Designing a nanobody against a Mangrovimonas sorting domain protein

A phenylalanine sits in a loop of the target, flanked by an aspartate and an asparagine. This loop and a neighbouring strand form the binding site on a T9SS type A sorting domain-containing protein from Mangrovimonas sp. All structures and binding outcomes here are computed, and none is measured.

Target sequence: MKIKCYYQNQELTVSSQNTITAIHIYDLNGKVFYAIEPKKNNLTISLIDFNMASSVYIVKVQTQQGNFYKKFFVDKRFN

Starting nanobody: EVQLVESGGGVVQPGGSLRLSCVASRITFRRHAFAWYRQTPGNQRDWLATILIDGSTQYADSVKGRFTVSRDNAKNTVYLQMNSLRPEDTALYYCRDANYGYWGQGTLVTVSS

The two are predicted to dock like this:
């Protein structure tokens, strides 16, 4: 199972060999900022609509073959 | 496909109030975040407010204290309560689905004597 996930320019890009069934984004307190059920292998999520503090966030990528977690850093200086 | 329909715009005197509505369809509304923007001719759309899935809210400094965003999950509706309106609040107001990035058609607010 291969999943690529990276954050740049207020966008989170996710690519998976298996169909992505859900994506959730959490802050460190467990608050859900974002949830989507895309049913796609590739997508780009824009976070421009959220006033996110500079901090570490967690993305959970759910697939039919399992779940993948990654930390990413948001820095408000870069929008 | 997601549909967003704004309403409640109109003409109001300075110091007045308006409540905008955004009715969403063809989505699981309670699982989405929504944002309000406004636009004047020749300018980019300005972010005003976002309401998260848990009902918590975020505001631009320019409207904080005057505007309140809220949601009614039973009616698939997002609201923008605008108080103490000023002539500079005159704009086309847009609702946006923050999860998928879809826009409504906009509703015009004019603040004039």
């Amino acid at each position: 199972m291969k999943i690529k996930c990276y954050y740049q320019n207020q966008e989170l890009t996710v690519s998976s060999q298996n169909t992505i069934t859900a994506i959730h984004i959490y802050d460190l307190n467990g608050k859900v900022f974002y949830a989507i059920e895309p049913k796609k292998n590739n997508l780009t999520i824009s976070l421009i609509d959220f006033n996110m503090a500079s901090s570490v966030y967690i993305v959970k990528v759910q697939t039919q073959q399992g779940n993948f977690y990654k930390k990413f850093f948001v820095d408000k200086r870069f929008n | 496909e997601v549909q967003l329909v704004e309403s409640g715009g109109g003409v109001v005197q300075p110091g007045g109030s308006l409540r905008l509505s955004c009715v969403a369809s063809r989505i699981t509304f309670r699982r989405h975040a929504f944002a309000w923007y406004r636009q004047t001719p020749g300018n980019q759309r300005d972010w005003l407010a976002t309401i998260l899935i848990d009902g918590s809210t975020q505001y631009a400094d320019s409207v904080k204290g005057r505007f309140t965003v809220s949601r009614d999950n039973a009616k698939n509706t997002v609201y923008l309560q605008m108080n103490s309106l000023r002539p500079e609040d005159t704009a086309l107001y847009y609702c946006r689905d923050a999860n998928y990035g879809y826009w409504g058609q906009g509703t015009l607010v004019t603040v004039s004597s």

Numbering runs sequentially along each chain, without an antibody scheme. Substitutions are always in the binder. Each variant is compared with the parent sequence, the best design so far, which changes only where stated.

Problem. What is the effect on binding of Thr50 to Asp and Leu52 to Val in CDR2, together with Asn99 to Leu in CDR3?

Solution. Strongly negative, by prediction, with no reliable complex modelled. In the parent, Thr50 hydrogen-bonds to the backbone of target Asp49, Leu52 rests against target Phe33 and Phe50, and Asn99 bonds to target Tyr34 and Ala35. Three contact points change at once, so none can be singled out.

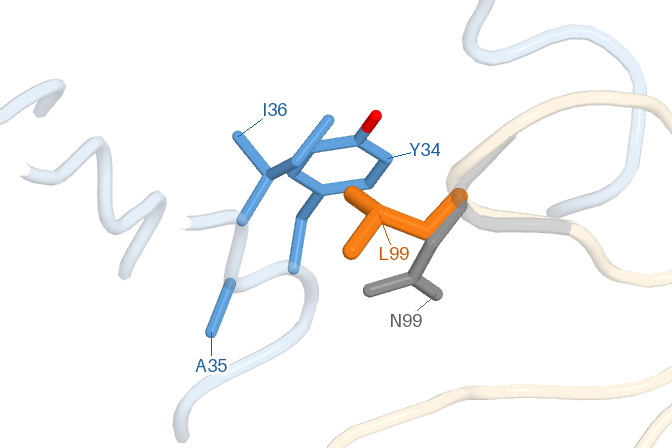
Asn99 to Leu, overlaid on the parent's pose near target Tyr34, Ala35 and Ile36, with the old side chain gray, the new one orange and the target blue. Each close-up shows one of several predicted models, with close polar atoms joined by dashes; the text counts only contacts that most of the models share.

Problem. Would I regret ordering Ala98 to Asp in CDR3?

Solution. Probably, as predicted binding falls sharply. Ala98 fits against target Asp49 and Phe50, while the variant finds no dependable pose. A carboxylate here would likely repel the first and suit the second's nonpolar ring poorly.

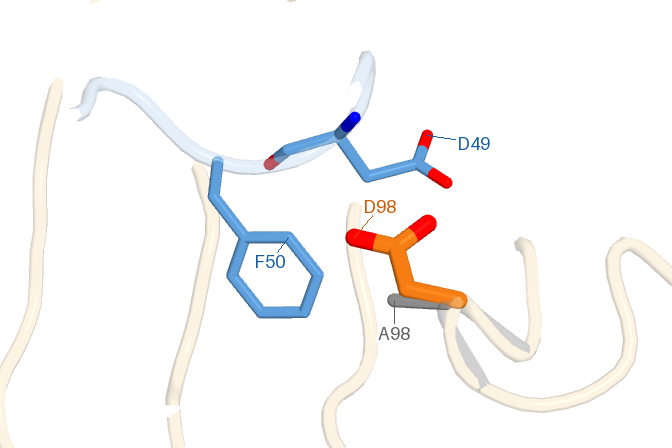
Ala98 to Asp, overlaid on the parent's pose beside target Asp49 and Phe50.

Problem. Is Ser56 to Asp in CDR2 worth making?

Solution. Probably yes, since a gain in binding is predicted. The serine's hydrogen bond to target Lys31 becomes a salt bridge, plausibly strengthening an existing contact with opposite charge. This variant becomes the parent sequence.

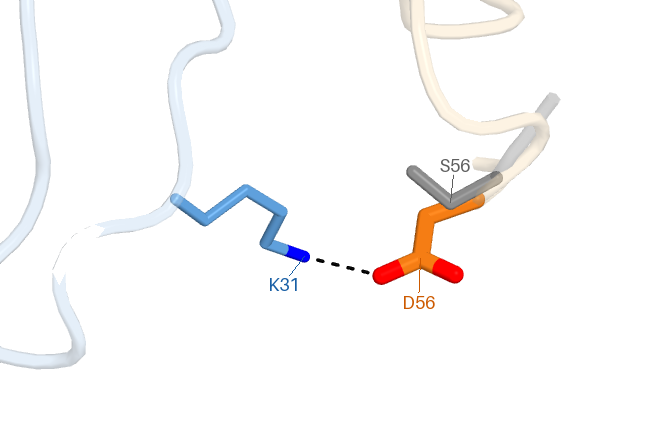
Ser56 to Asp beside target Lys31.

Problem. How does Ala33 to Trp in CDR1 affect binding?

Solution. The predicted effect is strongly negative. Ala33 touches target Phe50 with just a methyl group. Tryptophan leaves the binding mode uncertain, suggesting too little room for an indole.

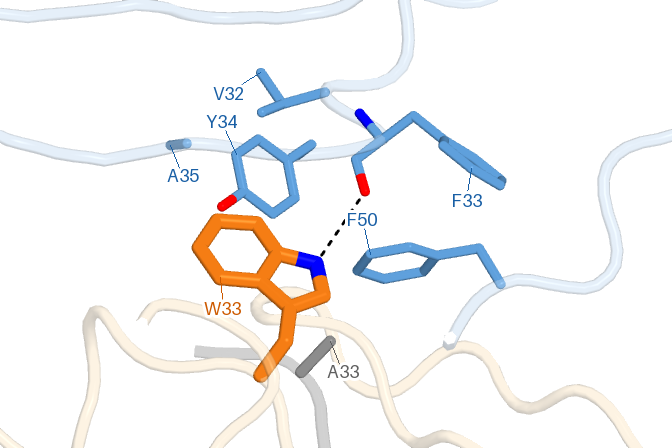
Ala33 to Trp near target Phe33, Tyr34 and Phe50.

Problem. Would ordering Thr50 to His in CDR2 be a cause for regret?

Solution. Probably, because a large loss is predicted and no convincing complex emerges. Threonine both bonds to the backbone of target Asp49 and lies against target Phe50. Histidine can hydrogen-bond too, but its ring probably cannot fill this compact double role.

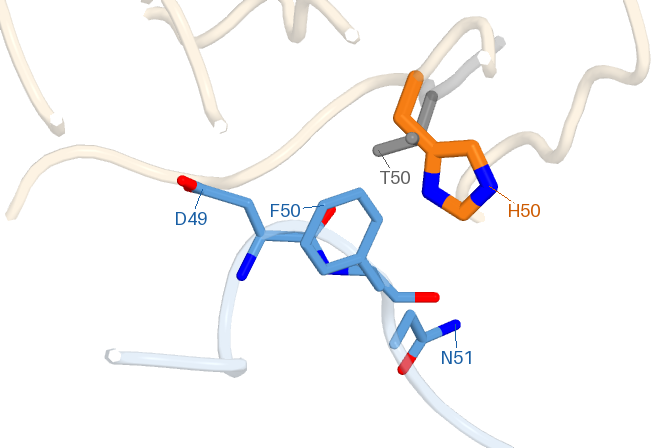
Thr50 to His near target Asp49, Phe50 and Asn51.

Problem. Is Asn99 to Tyr in CDR3 worth trying?

Solution. Yes, binding is predicted to improve. Asparagine's bond to the backbone of target Ala35 gives way to one with the backbone of target Phe33, and the main-chain bond to target Tyr34 survives. The ring also spreads across target Tyr34, Ala35, Ile36 and Phe50, and this broad coverage likely explains the gain. Elsewhere, binder Leu52 reaches target Lys31 and binder Ile53 leaves target Tyr34. Tyr99 joins the parent sequence.

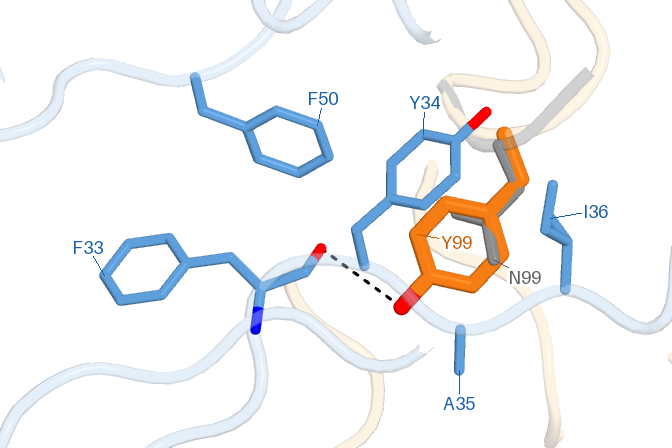
Asn99 to Tyr among target Phe33, Tyr34, Ala35, Ile36 and Phe50.

Problem. What is the combined effect of Leu52 to Ala and Tyr59 to Arg in CDR2, and Tyr100 to Phe in CDR3?

Solution. Strongly negative in the model, which cannot place the binder with confidence. In the parent, Leu52 contacts target Lys31 and Phe50, Tyr59 grazes target Asn51, and Tyr100 rests on target Ile36. Shortening the leucine could leave a gap, but the added charge or missing hydroxyl may also matter.

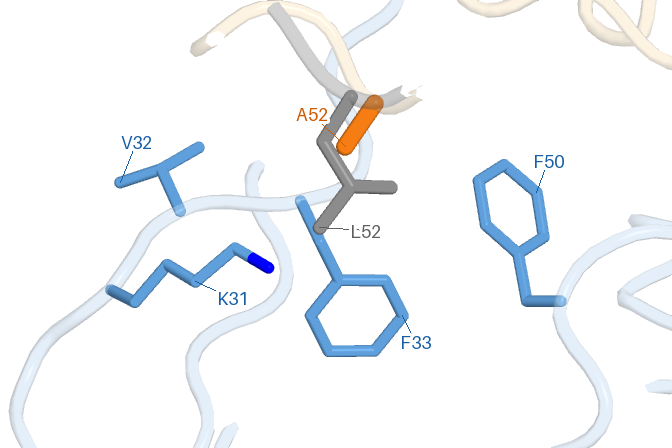
Leu52 to Ala near target Lys31, Phe33 and Phe50.

Problem. Would I regret Tyr100 to His in CDR3?

Solution. Probably, as predicted binding is much weaker. Tyrosine leans on target Ile36, whereas the smaller, more polar histidine keeps no stable contact. Binder Ala35 gains contact with target Asp49, but neighbouring Tyr99 loses its bond to target Phe33 and its contact with target Phe50. Tyr100 may therefore help position CDR3.

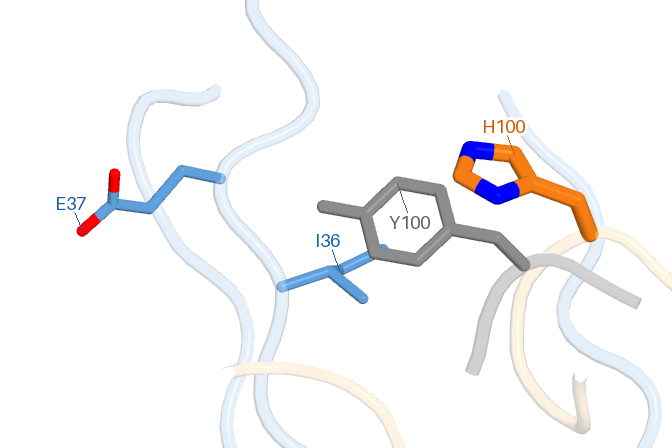
Tyr100 to His near target Ile36 and Glu37.

Problem. Is Arg96 to Phe in CDR3 worthwhile?

Solution. Probably not, since a steep fall in binding is predicted, with no trustworthy pose. Arg96 lies against target Asp49 and forms a salt bridge with it. Phenylalanine supplies bulk but cannot pair with that charge.

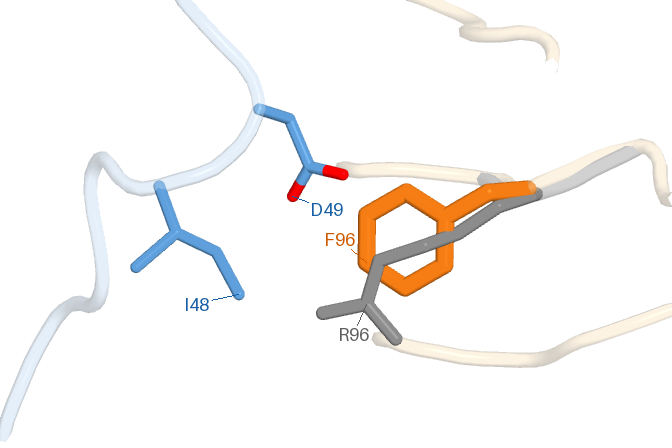
Arg96 to Phe, overlaid on the parent's pose near target Ile48 and Asp49.

Problem. What is the effect of Arg31 to Phe in CDR1?

Solution. Neutral, by prediction. Arg31 forms a salt bridge with target Glu37 in the starting design, but in the current parent it only brushes that residue and target Ala35. Phenylalanine also just brushes target Ala35, so little seems lost or gained. Arg31 stays.

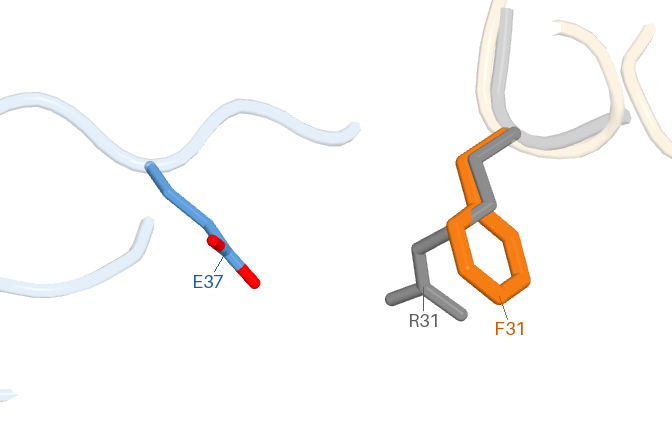
Arg31 to Phe near target Glu37.

Problem. Is Arg96 to Asn in CDR3 an order I would regret?

Solution. Probably, for predicted binding drops heavily and the pose is unresolved. Asparagine is polar but short and uncharged, so polarity alone apparently cannot replace the salt bridge to target Asp49.

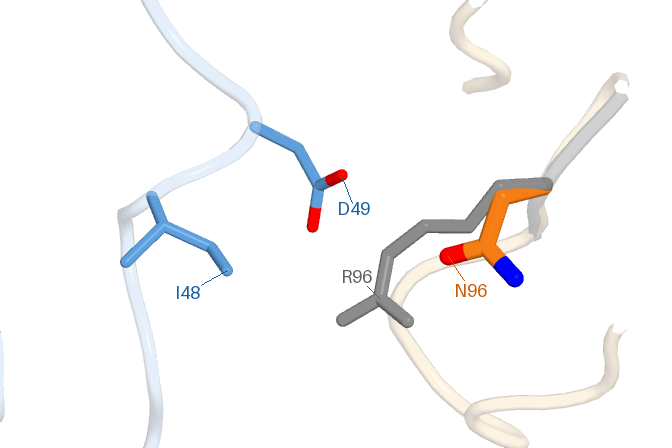
Arg96 to Asn, overlaid on the parent's pose near target Ile48 and Asp49.

Problem. Are Thr28 to Ile and Arg31 to Lys in CDR1, with Ile53 to Asn in CDR2, worth making?

Solution. Probably yes, as the model predicts a gain. Binder Lys31 forms a salt bridge with target Glu37, which arginine only skimmed. Position 28 has no lasting target contact before or after, and Asn53 gives up isoleucine's contact with target Val32. Binder Tyr100 adds a hydrogen bond to the backbone of target Glu37, while binder Ala33 leaves target Phe50 and binder Leu52 leaves target Lys31. The new bonds may outweigh the lost packing, though no substitution is isolated. All three enter the parent sequence.

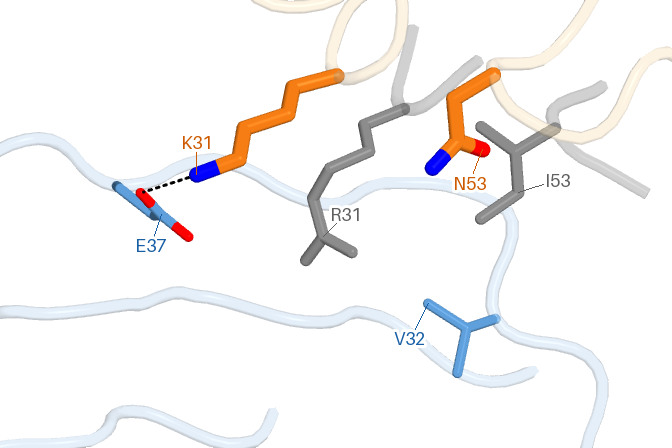
Arg31 to Lys and Ile53 to Asn, with target Val32 and Glu37.

Problem. What do Lys31 to Ile in CDR1, Leu52 to Gln in CDR2 and Tyr99 to Asn in CDR3 together do to binding?

Solution. Their predicted effect is strongly negative. Ile31 loses the salt bridge to target Glu37. Gln52 trades packing against target Phe33 and Phe50 for a hydrogen bond to target Lys31. Asn99 bonds to target Tyr34 and Ala35 but covers far less surface than tyrosine. Contacts shift elsewhere too, and the loss cannot be assigned to one change.

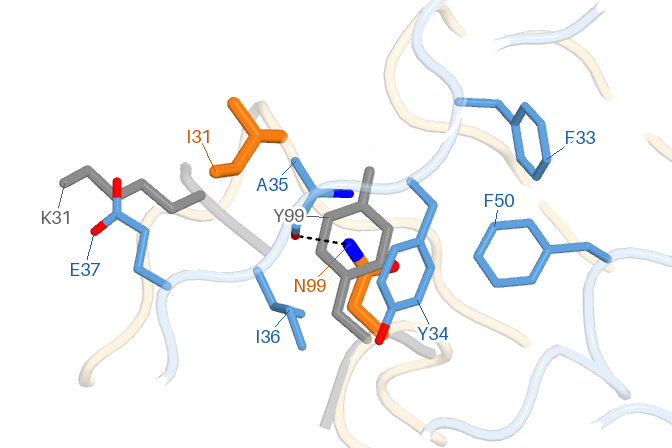
Tyr99 to Asn and Lys31 to Ile, with target Phe33, Tyr34, Glu37 and Phe50.

Problem. Would I be sorry to order Arg96 to Pro in CDR3?

Solution. Probably, given a large predicted loss and no credible complex. Like phenylalanine and asparagine, proline cannot form the salt bridge to target Asp49, which points to the missing charge as a shared cause. It may also distort the backbone.

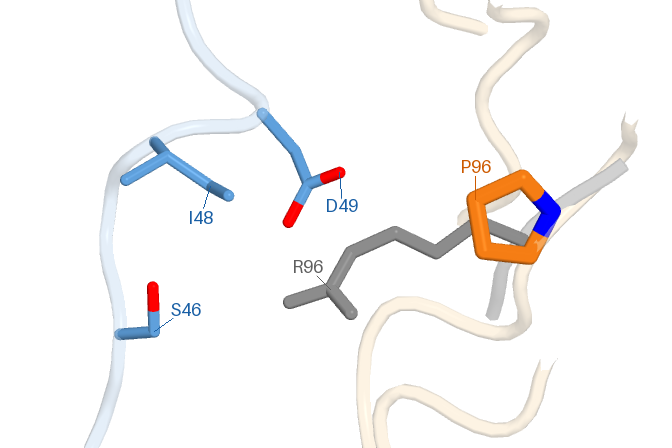
Arg96 to Pro, overlaid on the parent's pose near target Ser46, Ile48 and Asp49.

Problem. Is Gln58 to Trp in CDR2 worth a try?

Solution. Probably not, as binding is predicted to fall a long way. Gln58 rests against target Asn51 and hydrogen-bonds to its backbone. With tryptophan the model settles on no clear pose, perhaps because a rigid ring cannot mimic the flexible amide.

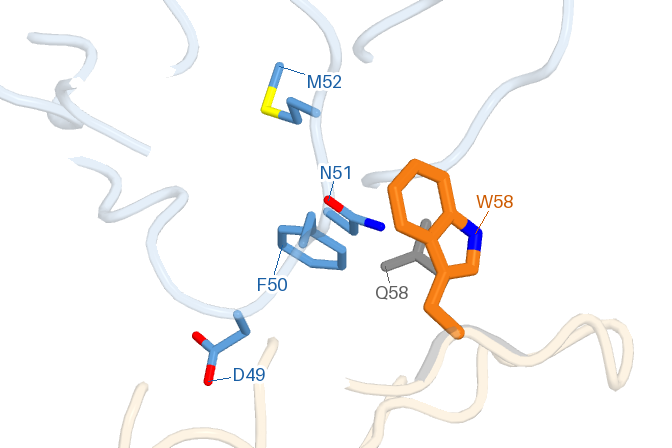
Gln58 to Trp, overlaid on the parent's pose near target Asp49, Phe50 and Asn51.

Problem. What is the effect of Ala98 to Asp in CDR3 on the current parent sequence?

Solution. Strongly negative again, by prediction, with no reliable pose. Ala98 still sits against target Asp49 and Phe50, and gains elsewhere apparently do not make an acid tolerable here.

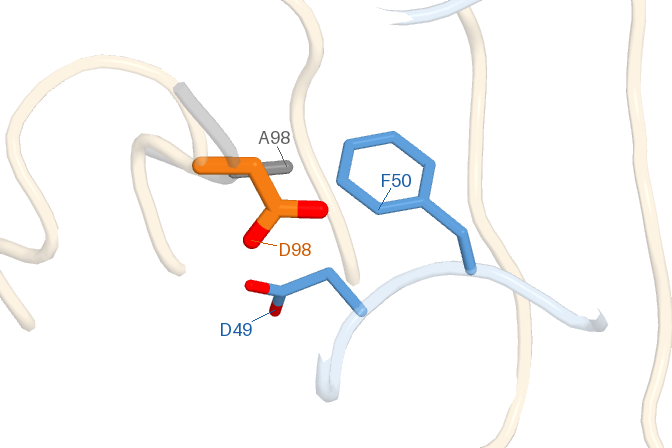
Ala98 to Asp, overlaid on the parent's pose next to target Asp49 and Phe50.

Problem. Would I regret Tyr99 to Asn in CDR3 on its own?

Solution. Probably, since predicted binding is far weaker. Asparagine keeps its contacts with target Tyr34 and bonds to the backbone of target Ala35, but loses target Phe33, Ile36 and Phe50. Binder Trp47, Thr50 and Leu52 also shed contacts, while binder Ala33 and Asn53 gain some. This reversal suggests that the tyrosine helps seat the wider interface.

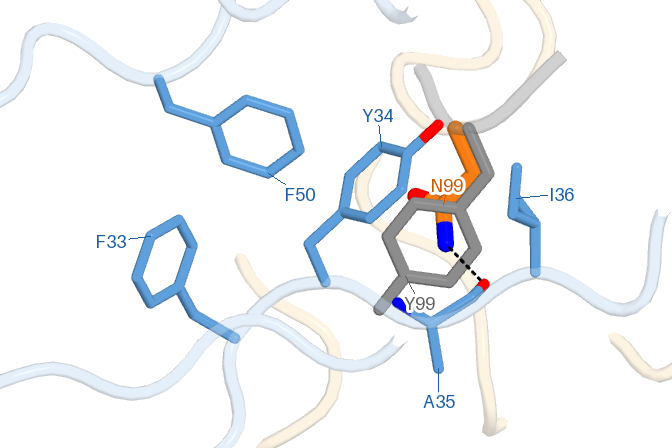
Tyr99 to Asn among target Phe33, Tyr34, Ala35, Ile36 and Phe50.

The best design carries Thr28 to Ile, Arg31 to Lys, Ile53 to Asn, Ser56 to Asp and Asn99 to Tyr. It is predicted to bind far better than the start, with a confidently modelled interface.

Final nanobody: EVQLVESGGGVVQPGGSLRLSCVASRIIFRKHAFAWYRQTPGNQRDWLATILNDGDTQYADSVKGRFTVSRDNAKNTVYLQMNSLRPEDTALYYCRDAYYGYWGQGTLVTVSS

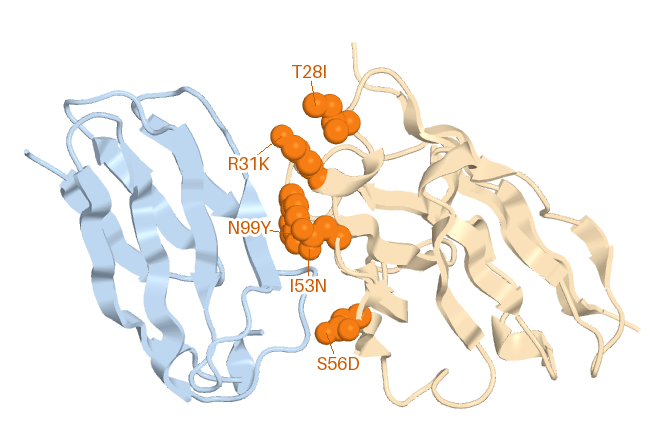
The final complex, with the target pale blue, the binder pale orange and side chains that differ from the start as orange spheres.

The predictions favor a binder that surrounds target Phe50 and matches the nearby charges. Tyrosines at binder positions 99 and 100 cover the target strand from Phe33 to Ile36. Small side chains at binder positions 33 and 98, compact Thr50 and hydrophobic Leu52 suit the space around target Phe50, although Leu52 is only varied in combinations.

Target Asp49 calls for binder Arg96, supported by hydrogen bonds from framework Tyr37 and Trp47, and target Asn51 suits binder Gln58. Target Lys31 favors an acid at binder position 56, alongside binder Asp54. Binder Lys31 pairs with target Glu37, though its individual benefit is unproven. The predictions argue against neutralizing position 96, placing an acid at 98, shrinking the rings at 99 or 100, and introducing bulky rings at 33, 50 or 58.